Student: The target is 3-aminoacrylate deaminase RutC from Methylorubrum extorquens: MPKTVVIPPGTGKPLAPYVPGTLADGVLYVSGTLPLDAEANVVHEGDAGAQTRHVLETIKGVVEAAGGSMDDVTFNHIFLKDWADYGAINAVYATYFPGEKPARYCIQCGLVKPTALVEIASVAHIGKPA

The starting nanobody, numbered sequentially rather than by an antibody scheme, is: EVQLVESGGRLVRTGGSLRLSCAASGDTSNIYLLGWFRQAPGKEREVVADITAKDGSTWHADFVKGRFTISRDNAKNTVYLQMNSLKPEDTAVYYCAAYEILDGFDFEWHWGQGTQVTVSS

Modelled complex:
Amino acid sequence: MPKTVVIPPGTGKPLAPYVPGTLADGVLYVSGTLPLDAEANVVHEGDAGAQTRHVLETIKGVVEAAGGSMDDVTFNHIFLKDWADYGAINAVYATYFPGEKPARYCIQCGLVKPTALVEIASVAHIGKPA
Amino acid sequence: EVQLVESGGRLVRTGGSLRLSCAASGDTSNIYLLGWFRQAPGKEREVVADITAKDGSTWHADFVKGRFTISRDNAKNTVYLQMNSLKPEDTAVYYCAAYEILDGFDFEWHWGQGTQVTVSS
Repeated sequence: MPKTVVIPPGTGKPLAPYVPGTLADGVLYVSGTLPLDAEANVVHEGDAGAQTRHVLETIKGVVEAAGGSMDDVTFNHIFLKDWADYGAINAVYATYFPGEKPARYCIQCGLVKPTALVEIASVAHIGKPA
Repeated sequence: EVQLVESGGRLVRTGGSLRLSCAASGDTSNIYLLGWFRQAPGKEREVVADITAKDGSTWHADFVKGRFTISRDNAKNTVYLQMNSLKPEDTAVYYCAAYEILDGFDFEWHWGQGTQVTVSS
């Protein structure tokens, strides 16, 4: 099988044709994650720090469902709506990677939900030998 | 120069309670977030709870929710972690940390020295 779909328990409905994550050859690709509840409504509107927390907890759930931990994350794609939120997003982000940091980029762009301030897509390497 | 000094770590029994303190000194005007992290031997450091400096909004990791409470006394420039219903798996060195937003896009984490909490059976 070239890939395995990863769906954590309690995953809400998707906005579009995607799954929460795909695992192939020990590499997990986590879909771009917006700060949405199970009904696909934006949460913590106006609060980029809280939205980043929500997003990273969702990504953590996908990584753990694949058998990994956030220490296995090797790359983060960070999309923010407004540079004014850069500090708040980074402050919360940093609490998830207090040791060795993954590679990343961060760019400003429009997001598919008007009140979403942040979106993150992650790549993790699962089950690698010590 | 922001400096953080933790205190209050000690040996307690399972089910017991303990309050950790983190005194902040120096220019704290640019601190966005203060938090508690922990590290058990041979494990990675993990976030326990944090609090935003401006509005006092708190967040707690799921593994401590309902048992630990972060709070802040702005007059004393001190952050607390009230730890209730302690379990042996809570045994770790607990670190206070502050995230400072500097000029432009720069930032700095400030860390305390750590305080040992040991929970016995």

Tutor: All the structures and outcomes we discuss are computed predictions, not measurements.

Student: What does I101Q do in the binder's CDR3?

Tutor: It is predicted to bind far worse. I101 rests against target G87, whereas the glutamine mutant cannot be placed reliably. Glycine leaves the helix surface exposed, and a nonpolar side chain may cover it better than an amide.

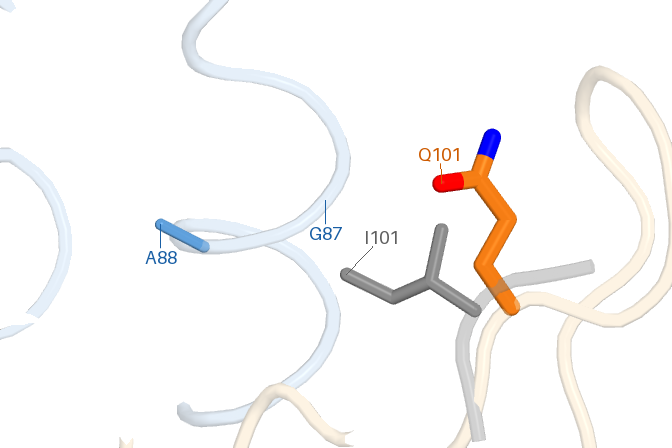
I101Q near target G87 and A88, with the old side chain gray, the new one orange and target residues blue. Only one of the repeated predictions is pictured each time, with dashes for its possible hydrogen bonds; a bond that most other predictions lack is treated as absent in the text.

Student: And D50E, in CDR2?

Tutor: The calculation strongly disfavors it. D50 forms a salt bridge with target R53, but with glutamate no dependable complex emerges. The charge is unchanged, so the extra length is the likely problem.

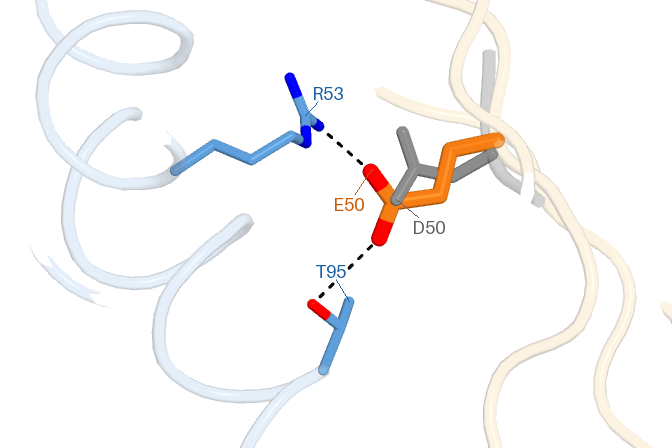
D50E beside target R53 and T95.

Student: How about G104I, in CDR3?

Tutor: This mutant is predicted to bind better. Glycine has no stable contact, while isoleucine reaches target W83, plausibly burying some of its ring. Although binder Y99 loses contact with target A94, G104I enters the parent sequence, the best so far, on which mutants are built.

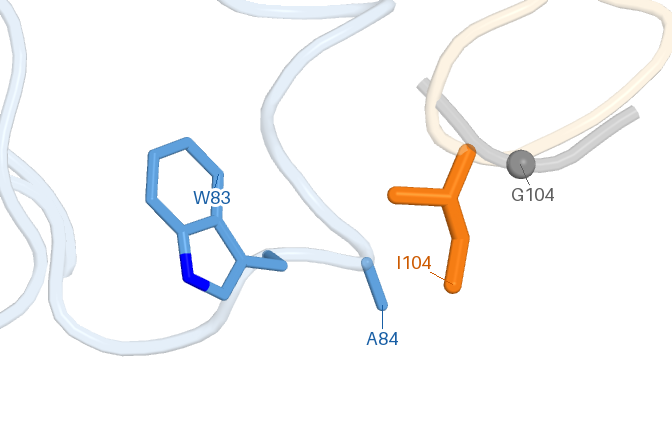
G104I near target W83 and A84, with the old binder overlaid on the new pose.

Student: What about W109M, further along CDR3?

Tutor: It is computed to be favorable and joins the parent sequence. Tryptophan lies against target A94 and T95; methionine has no lasting partner. However, binder Y99 regains target A94, binder W111 and E44 meet target P98 and D71 respectively, and binder D55 no longer sits near the like-charged target D47. Removing bulk may let the surrounding interface settle.

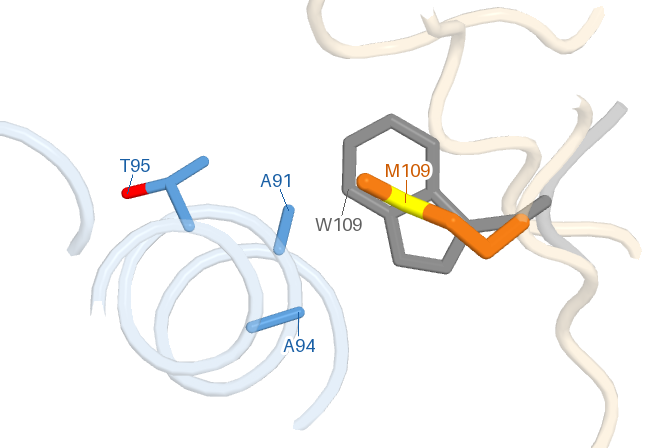
W109M with target A91, A94 and T95.

Student: What happens with D50I?

Tutor: Predicted binding is about the same, so D50 stays. The salt bridge to target R53 gives way to packing against target T95, which binder L33 also reaches. Nonpolar contact may compensate for the lost charge pair.

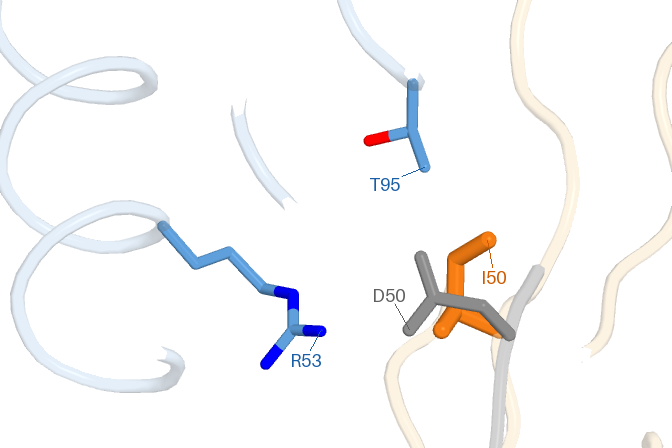
D50I beside target R53 and T95.

Student: And F107Q, in CDR3?

Tutor: This substitution is predicted to boost binding. Phenylalanine has no consistent contact in the parent sequence, whereas glutamine hydrogen-bonds to target N90. Pairing the two amides apparently outweighs binder F105 losing target W83. Q107 is carried forward.

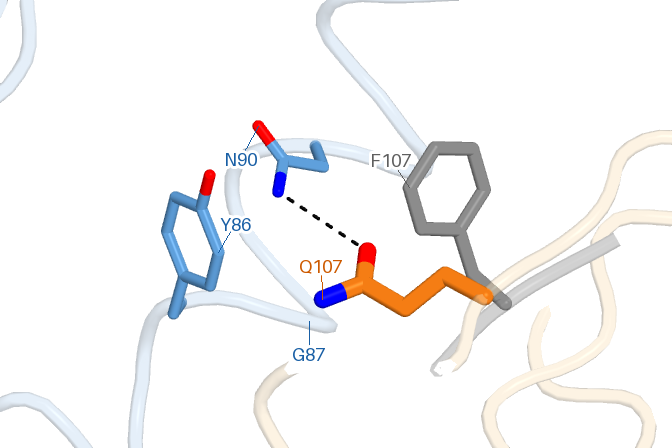
F107Q with target Y86, G87 and N90.

Student: What if that position then changes by Q107V?

Tutor: Predicted binding is much weaker. Valine only grazes target G87, and its short hydrocarbon side chain cannot hydrogen-bond to target N90. Binder F105 recovers target W83, but the polar link seems to matter more.

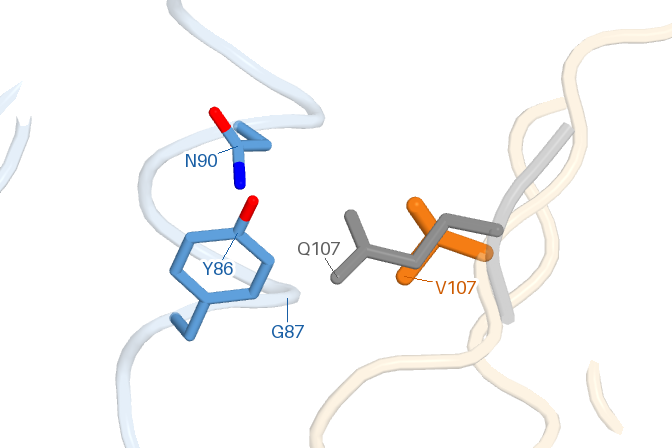
Q107V with target Y86, G87 and N90.

Student: How does I104L fare?

Tutor: The calculation finds little difference, and I104 stays. In the current parent sequence, isoleucine only brushes target W83 and Y86. Leucine sits more fully against both rings, without a computed benefit.

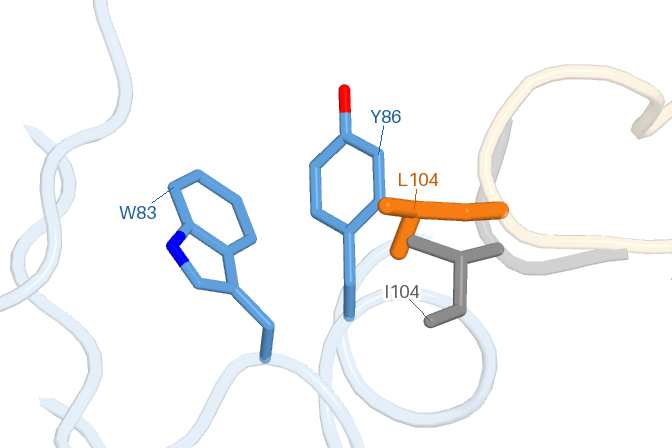
I104L next to target W83 and Y86.

Student: What does Y99A do in CDR3?

Tutor: It is predicted to bind worse. Tyrosine spans N90, A91 and A94 on a target helix. Alanine keeps only A91, which binder L33 now loses. Contacts appear elsewhere, but they apparently cannot replace the broad ring.

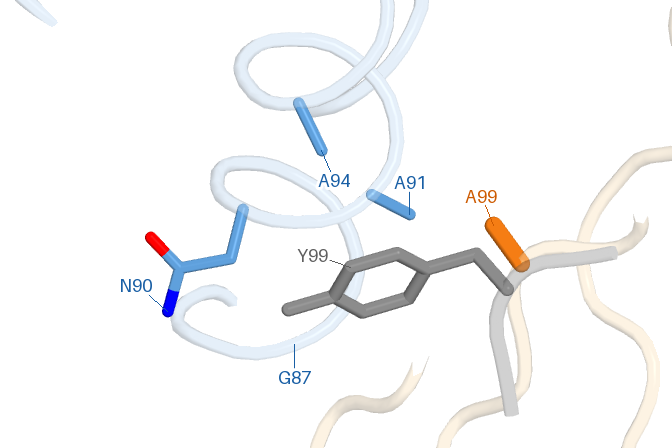
Y99A with target G87, N90, A91 and A94.

Student: And D50E on the current parent sequence?

Tutor: It is again computed to be highly unfavorable. This time glutamate keeps the salt bridge to target R53 and adds packing and a hydrogen bond with target T95. Those contacts do not explain the result, though fitting the longer chain might cause strain.

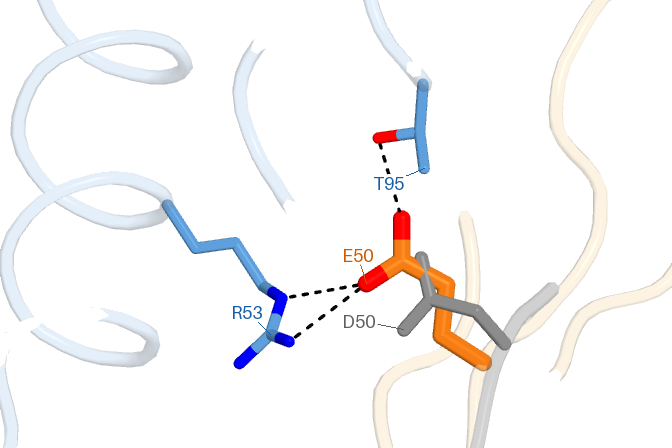
D50E beside target R53 and T95.

Student: What about F105Y, in CDR3?

Tutor: Predicted binding is essentially unchanged, so F105 remains. Phenylalanine leans on target Y86, while tyrosine makes no persistent contact. Either that packing matters little, or a new contact between binder M109 and target A94 offsets its loss.

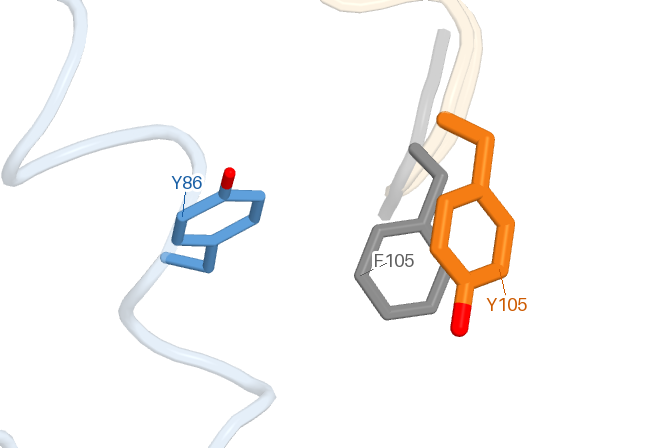
F105Y near target Y86.

Student: How does Y99K come out?

Tutor: It is strongly disfavored by the calculation. Tyrosine's coverage of target N90, A91 and A94 gives way to an uncertain binding arrangement. A flexible, charged side chain probably suits this alanine-rich patch poorly.

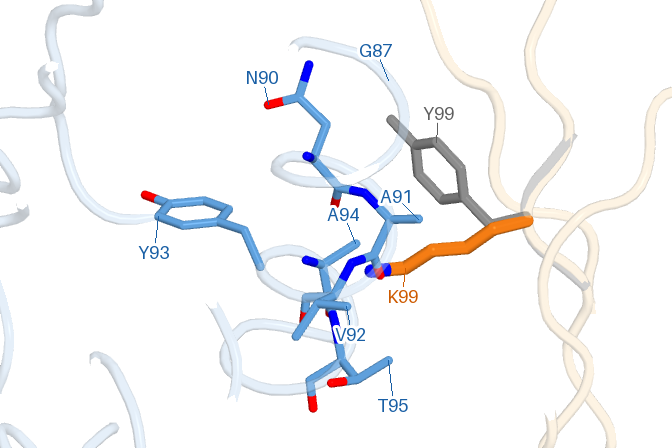
Y99K overlaid on the earlier design's pose, with target G87 and N90 through T95.

Student: And Y99N?

Tutor: That is predicted to diminish binding. Like alanine, asparagine touches target A91 but loses N90 and A94, and binder L33 slips off target A91. The small amide seems unable to span the patch.

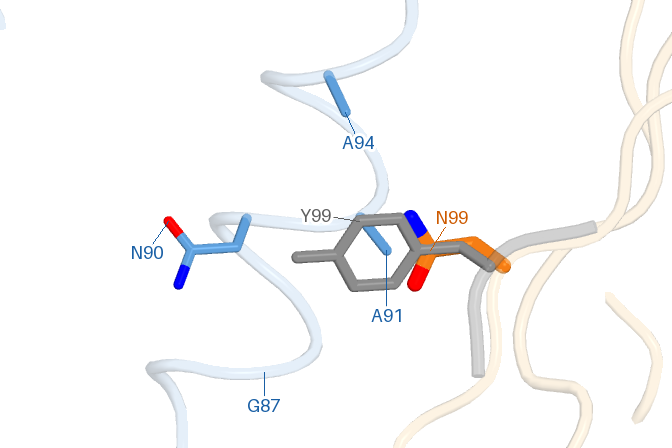
Y99N with target G87, N90, A91 and A94.

Student: What happens with I104N?

Tutor: It is computed to be roughly neutral and is not kept. Replacing isoleucine's light touch, asparagine hydrogen-bonds to the backbone of target W83 and rests against target Y86. Binder F105 loses that same tyrosine, so the changes may cancel.

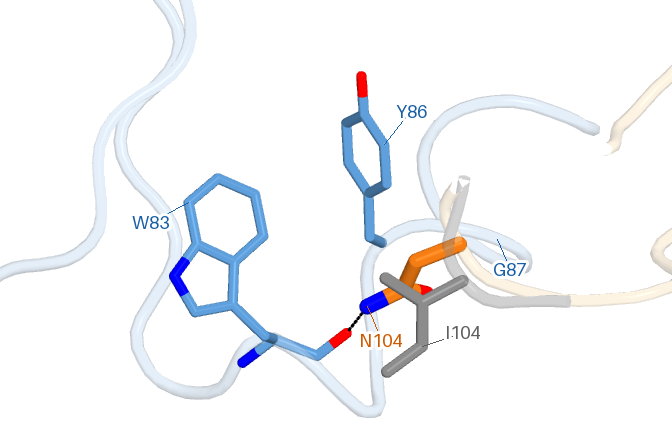
I104N with target W83, Y86 and G87.

Student: What about Y99L?

Tutor: Predicted binding is weaker. Leucine retains target A91 but misses N90 and A94. Hydrophobicity alone appears insufficient, which points to the ring's reach or flat shape.

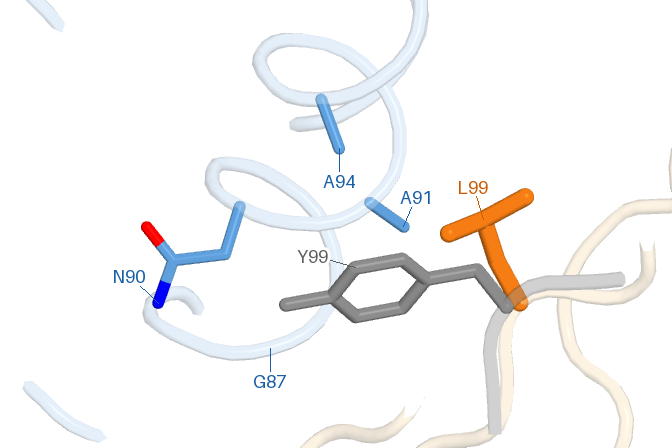
Y99L with target G87, N90, A91 and A94.

Student: How does W59P, in CDR2, fare?

Tutor: This mutant is predicted to bind far worse. Tryptophan lies across target R53 and E57, while proline holds on to neither. Losing a broad face against those long side chains is a likely cause, and proline may also distort the binder's backbone.

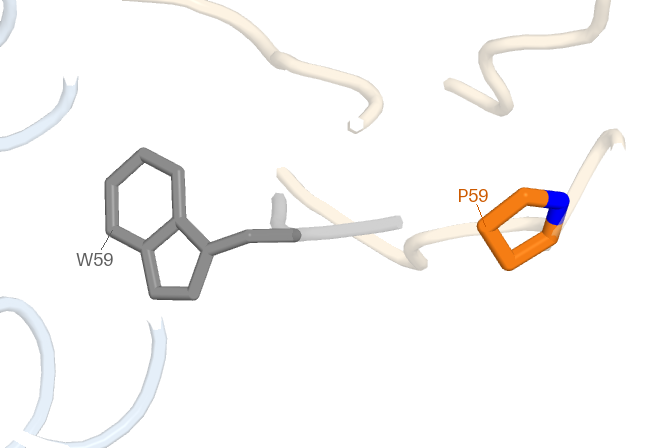
W59P with the old binder overlaid on the new pose and no target residue near enough to draw.

Student: And Y99F?

Tutor: Predicted binding holds about level, and Y99 stays. Phenylalanine preserves the contacts with target N90, A91 and A94. Together with the other substitutions here, this suggests that the aromatic ring matters and the hydroxyl is dispensable.

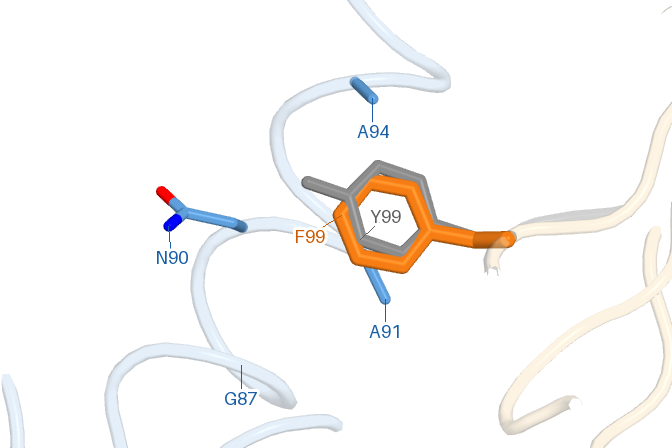
Y99F with target G87, N90, A91 and A94.

Student: What does I104K do?

Tutor: The calculation neither favors nor disfavors it, so I104 remains. Lysine lies more fully against target W83 and Y86 than isoleucine does, perhaps using its hydrocarbon stem while its charge stays in water.

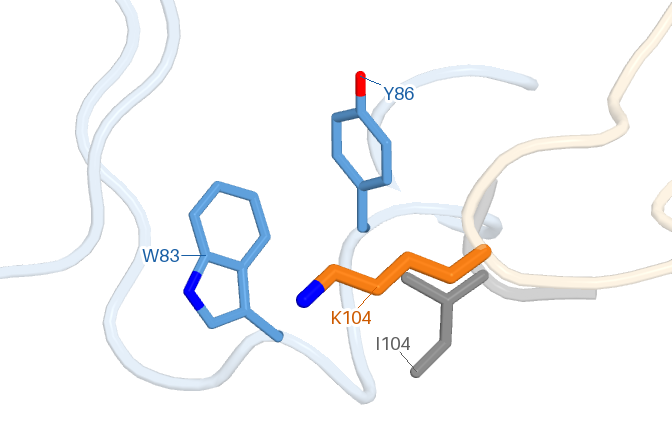
I104K next to target W83 and Y86.

Student: Which design comes out best overall?

Tutor: The one carrying G104I/F107Q/W109M. It has a confidently modelled interface and is predicted to bind far better than the start: EVQLVESGGRLVRTGGSLRLSCAASGDTSNIYLLGWFRQAPGKEREVVADITAKDGSTWHADFVKGRFTISRDNAKNTVYLQMNSLKPEDTAVYYCAAYEILDIFDQEMHWGQGTQVTVSS

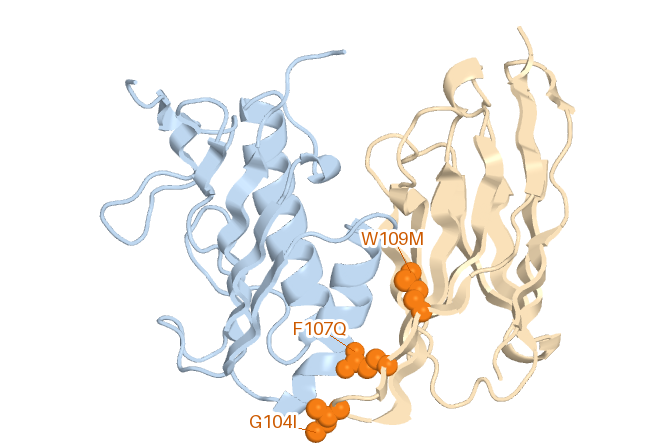
The whole final complex, with the target pale blue, the binder pale orange and the side chains of G104I/F107Q/W109M as orange spheres.

Student: So what does this target want from a binder?

Tutor: The predictions favor covering the target's helical surface from G87 to T95. That means an aromatic ring, tyrosine or phenylalanine, at binder position 99, isoleucine rather than glutamine at 101, and glutamine at 107 to hydrogen-bond with target N90. Binder Y32, L33, F37 and V47 also line this surface, and binder F37, R45 and W111 meet target P98, though no mutant tests them.

At target R53 and E57, the predictions favor binder W59, with either aspartate at 50 pairing with R53 or isoleucine packing against target T95. Binder position 104, beside target W83, does better with isoleucine than glycine, and leucine, asparagine and lysine serve about equally well. Position 105 accepts phenylalanine or tyrosine, and methionine is preferred to tryptophan at 109.

The predictions argue against small, aliphatic or charged replacements at binder position 99, valine at 107, proline at 59, and glutamate at 50, even when it makes additional contacts.